Designing a minibinder against a probable Fe(2+)-trafficking protein

The target is the probable Fe(2+)-trafficking protein from Anaeromyxobacter sp.

Target sequence: MARMVMCKKLGKELPGLTFKPFPNELGQRIYDSVSQDAWKLWLEHFKMIMNEYRLSPADPRSQEILYQQAEQFFFSEGAQLPPDYRPPRSKG

Starting binder: DREYTIFLEKYENKNGKIVGIIGARERGSDPSLPYLILMQFEFEKEDEEEYKEEFLLQYEEFKEALEQ

Co-folded model of the target and the binder:
Amino acid sequence: MARMVMCKKLGKELPGLTFKPFPNELGQRIYDSVSQDAWKLWLEHFKMIMNEYRLSPADPRSQEILYQQAEQFFFSEGAQLPPDYRPPRSKG
Amino acid sequence: DREYTIFLEKYENKNGKIVGIIGARERGSDPSLPYLILMQFEFEKEDEEEYKEEFLLQYEEFKEALEQ
């Protein structure tokens, strides 16, 4: 029953997200062309962004930065990973 | 040190759909202040039970990412 997408990040057909993750055009692009596996890679990248930039949630610029980083992560030139890429497992 | 609290919010919009939000706010901040939307998604009310598990899974993933 999983909806399949041609995942832009991983370059192959994989199960897509169940829902649109952001309420905008970027969210629609992700829903249409980013897999669940690629979304998990974004969560690892997101952790790094939040730690390095120390984003203030009360500052509306933080939301814009987050959207810009997500768009860059999934769709910028050279963002595609090899189809058989396996992210490092992060277990403590 | 963690500087964020991850939270869930759910409400019904004017179209009768359920909106789920996973957000971040500064630890100890006033809940009425603006917050960072990590995910926001919309589903039909009759589908809420189906999406509830996925919503909670995403919430736990974001907590794990930021609260370590």

Every structure and binding outcome here is computed, and none has been measured.

Problem: If you try Y4A/Q40D in the binder, what outcome for binding do you anticipate?

Solution: A predicted decline. On the binder's first strand, Y4 lies against target M50, L55 and P57 and hydrogen-bonds to that leucine's backbone; alanine gives up nearly all of this. On the third strand, D40 keeps the backbone pairing with target P21 and extends it to F22, so the lost tyrosine is the likelier cause.

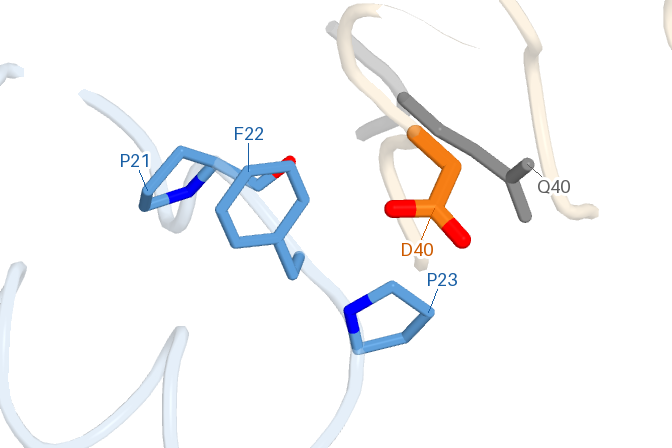
Binder Q40D beside target P21, F22 and P23, with the old side chain gray, the new one orange and target residues blue. Only one of the repeated predictions is pictured each time, with dashes for its possible hydrogen bonds; the text goes by what most predictions agree on, which may be fewer bonds.

Problem: Would E26P/A65I be predicted to bind less well than the running best?

Solution: No, better binding is predicted, and both mutations carry forward. In the binder's helix, A65 only grazes the target, whereas isoleucine reaches target K40, L43 and E44. On the second strand, proline keeps contact with target P57 and adds A58. Either gain in nonpolar packing could contribute.

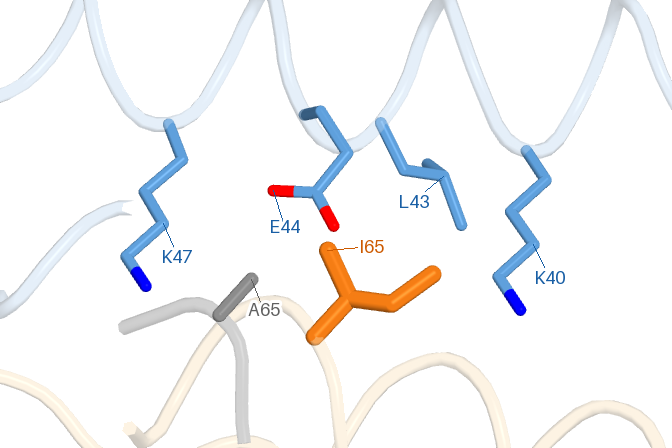
Binder A65I with target K40, L43, E44 and K47.

Problem: Compare L38I/Q40Y with the running best: which is predicted to bind more tightly?

Solution: The running best, slightly. Third-strand L38 rests on target F46, a contact that isoleucine loses, perhaps because it branches nearer the backbone. Binder Y40 simply repeats glutamine's contacts with target P21 and P23.

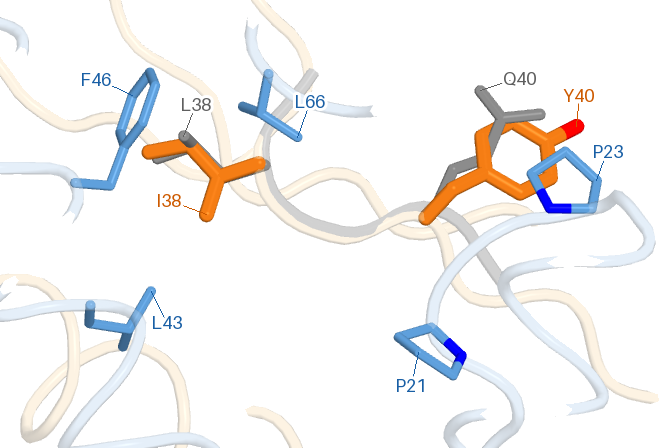
Binder L38I and Q40Y with target P21, P23, L43, F46 and L66.

Problem: Is P26I/M39I predicted to be a stronger binder than the running best?

Solution: No, about equivalent, so the running best stays. Binder I26 holds target P57 but lets go of A58. At third-strand position 39, isoleucine trades target P21 for F19 while keeping target W39. These nonpolar exchanges may roughly balance.

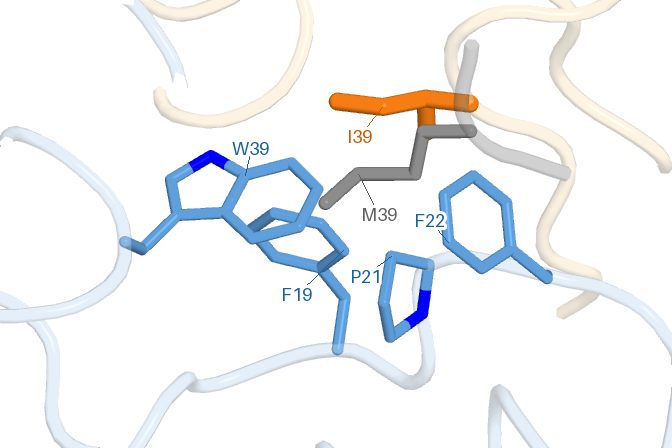
Binder M39I with target F19, P21, F22 and W39.

Problem: Would you keep M39K/I65W or drop it?

Solution: Drop it; predicted binding suffers greatly. The binder cannot be placed reliably, so contacts offer no explanation. Plausibly, lysine brings an unwelcome charge to the rings of target P21 and W39, or tryptophan is too bulky where binder I65 sits.

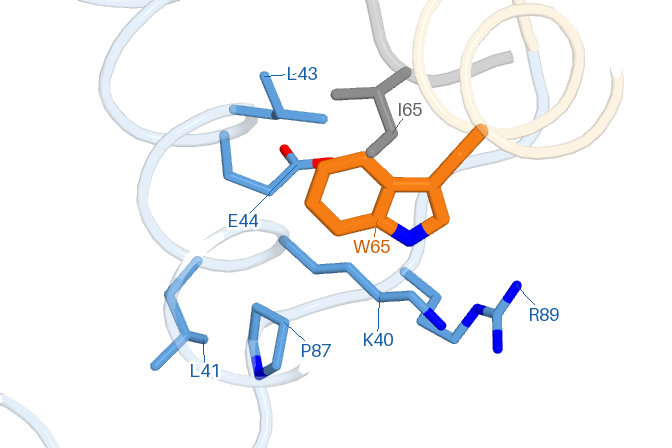
Binder I65W with target K40, L41, L43, E44, P87 and R89.

Problem: What do you anticipate for binding if you try I37H/M39W?

Solution: A predicted decline. Third-strand H37 preserves the backbone hydrogen bond to target Q63. The new tryptophan adds contacts with target L17, F19 and K20, but binder P26 loses target P57 and binder P34 loses target A58. A larger side chain may gain locally while disturbing the fit elsewhere.

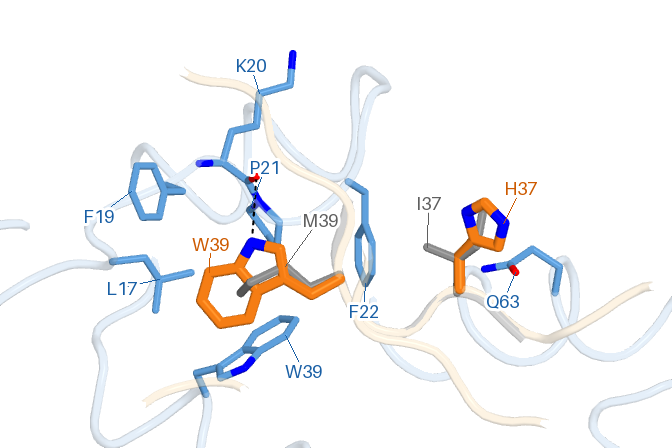
Binder I37H and M39W with target L17, F19, K20, P21, W39 and Q63.

Problem: Is A24L/I37P expected to bind less well than the running best?

Solution: Yes, weaker binding is expected. Second-strand L24 keeps target P57 and reaches F46. Proline has no backbone NH to donate, and position 37 loses its hydrogen bond to target Q63, while binder L36 loses its backbone pairing with target P57. This trial cannot assign the decline to either mutation.

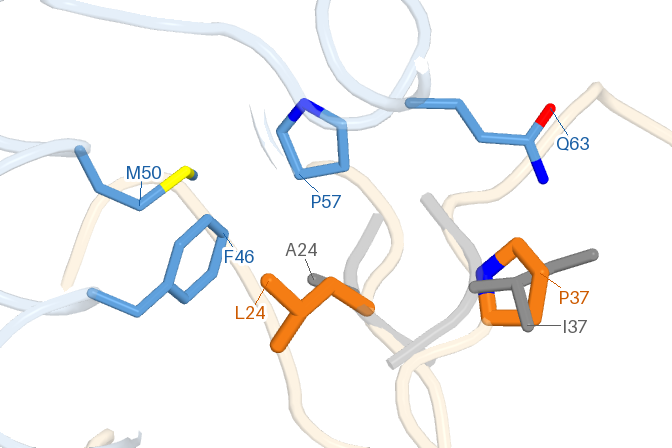
Binder A24L and I37P with target F46, M50, P57 and Q63.

Problem: Between R2P/A24L and the running best, which is modelled to bind more tightly?

Solution: Neither; they look equivalent, and the running best stays. Binder loop position 2 makes no lasting contact as either residue. Binder L24 adds target M50, while binder L36 again loses its backbone bond to target P57. Leucine at 24 thus seems tolerable in this pairing.

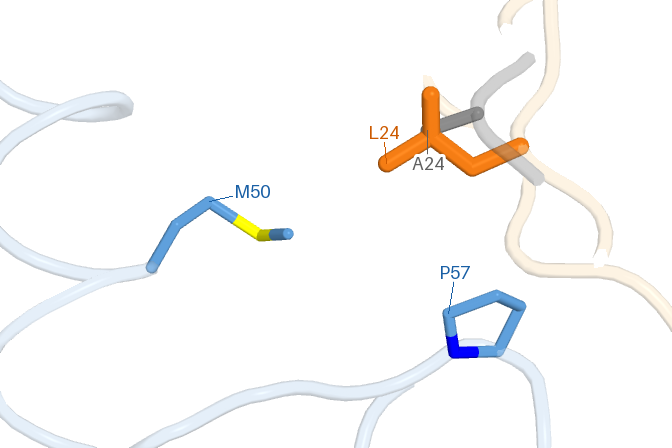
Binder A24L with target M50 and P57.

Problem: Is A24V/L66Q expected to bind more strongly than the running best?

Solution: No, weaker binding is predicted. Binder V24 touches target P57 just as alanine does. At the end of the binder's helix, L66 leans on target K47, which glutamine only brushes. Replacing a nonpolar side chain with a polar one there is the likelier cost.

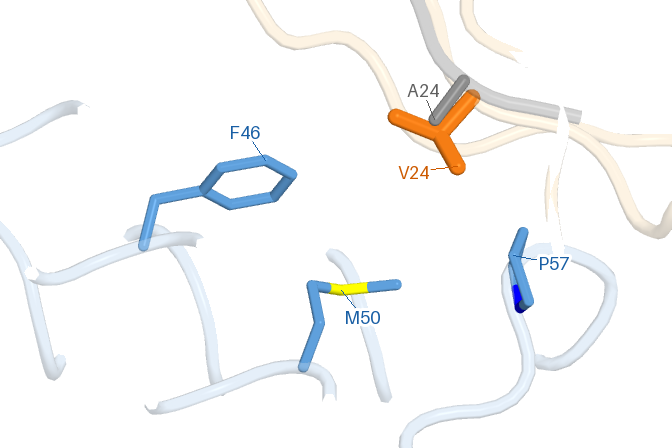
Binder A24V with target F46, M50 and P57.

Problem: Would you keep Y35F/L66F or drop it?

Solution: Keep it; predicted binding improves, making this the running best. Binder loop position 35 hardly meets the target with either ring. Binder F66, however, spreads over target L43, F46 and M50 as well as K47. An aromatic ring suits this largely hydrophobic helix face and probably explains the gain, though it is not tested alone.

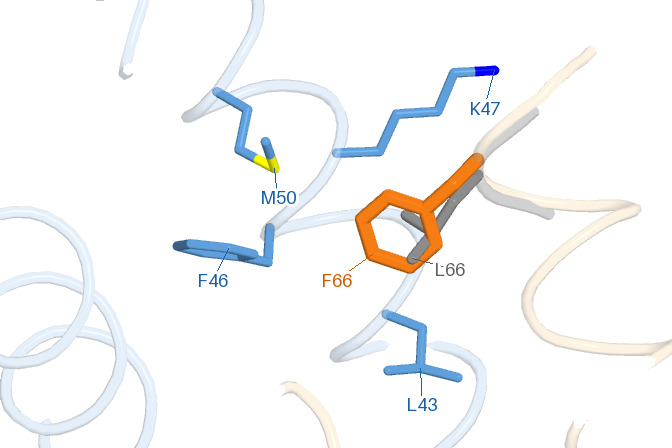
Binder L66F with target L43, F46, K47 and M50.

Problem: If you try F43V/F55L, what outcome for binding do you anticipate?

Solution: A predicted improvement, and both mutations carry forward. Third-strand V43 retains contact with target F19, while helix position 55 gives up its faint touch on that ring. Binder M39 now reaches target F19, and binder E54 leaves it. Smaller side chains may ease crowding, but the contacts do not clearly explain the gain.

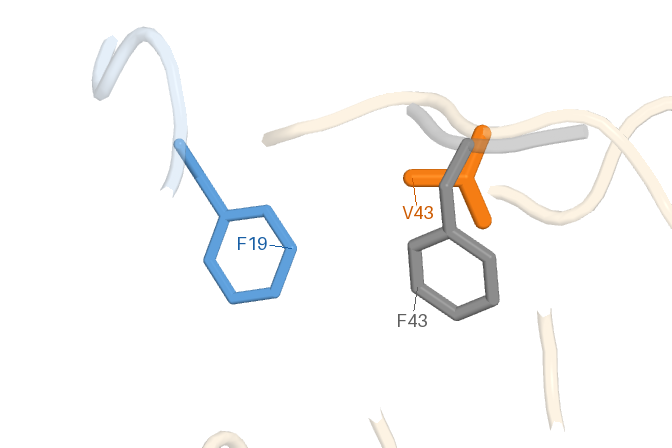
Binder F43V with target F19.

Problem: Would S29K/I37P be predicted to bind less well than the running best?

Solution: No, comparable binding is predicted, and the running best stays. Binder loop position 29 has no persistent contact before or after. The backbone bonds to target Q63 and P57 disappear again, but new contacts, including a hydrogen bond from binder Q68 to target K47, may compensate. Both halves of A24L/I37P have now been tolerated elsewhere, so their cost appears to depend on context.

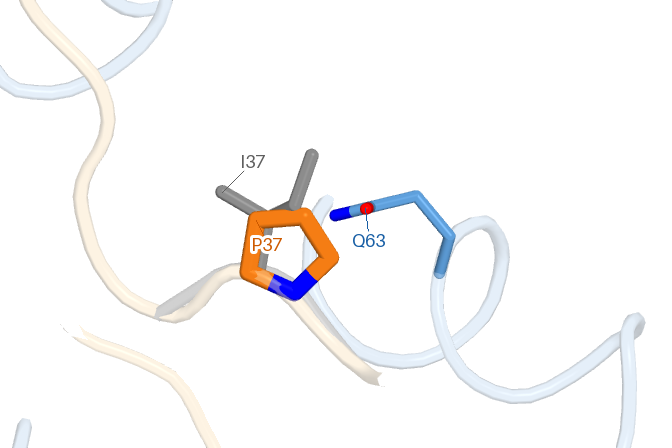
Binder I37P with target Q63.

Problem: Compare R25V/E67L with the running best: which is predicted to bind more tightly?

Solution: The running best. Second-strand position 25 only skims target P57 either way, and position 67 in the binder's tail makes no regular contact. Both mutations therefore swap charge for hydrophobic surface with no new packing of their own on the target. Binder E61 also loses its salt bridge to target K40, though that need not be the cause.

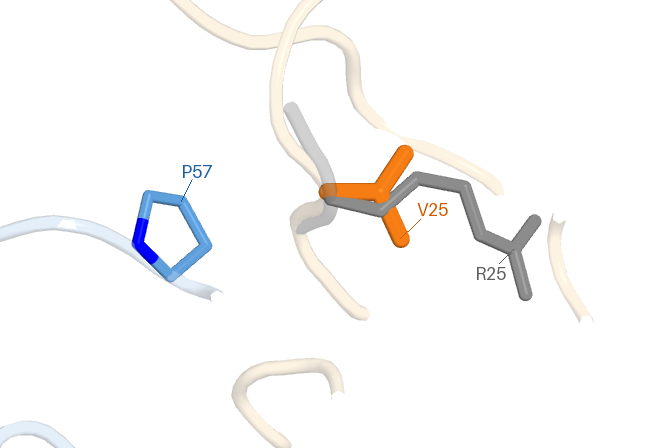
Binder R25V with target P57.

Problem: Is R25L/Q68N predicted to be a stronger binder than the running best?

Solution: No, about equivalent, and neither mutation is kept. Binder L25 and the terminal N68 only graze target P57 and K47, respectively, like the residues they replace. The salt bridge from binder E61 vanishes here too, so its loss alone is unlikely to explain the previous decline.

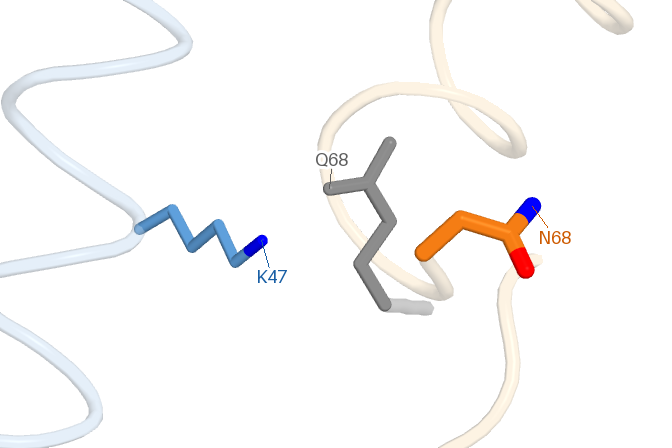
Binder Q68N with target K47.

The overall best design carries E26P/Y35F/F43V/F55L/A65I/L66F. It is predicted to bind far better than the start, with a confidently modelled interface.

Final binder: DREYTIFLEKYENKNGKIVGIIGARPRGSDPSLPFLILMQFEVEKEDEEEYKEELLLQYEEFKEIFEQ

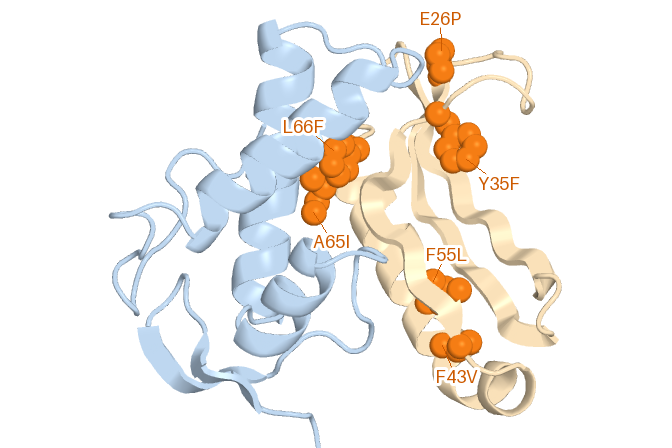
The whole final complex, with the target pale blue, the binder pale orange and side chains that differ from the start as orange spheres.

The predictions favor hydrophobic coverage of the target helix bearing W39, L43, F46 and M50. Binder L36, L38, F62, I65 and F66 supply it, with a branched aliphatic side chain at 65 and an aromatic ring at 66. Around target P57 and A58, they favor binder Y4, A24, P26 and P34. Around target F19, they favor the binder's nonpolar M39, F41 and V43, together with leucine at 55. Backbone hydrogen bonds from binder positions 36, 37 and 40 align the third strand, although the first two can be lost without a net predicted cost.

The predictions argue against trimming binder Y4, making position 66 polar, placing charge or great bulk at 39, putting tryptophan at 65, and making the peripheral positions 25 and 67 both hydrophobic. Each caution is an inference from paired mutations. Overall, the predictions favor side chains sized to fit the target's nonpolar patches while leaving neighboring contacts in place.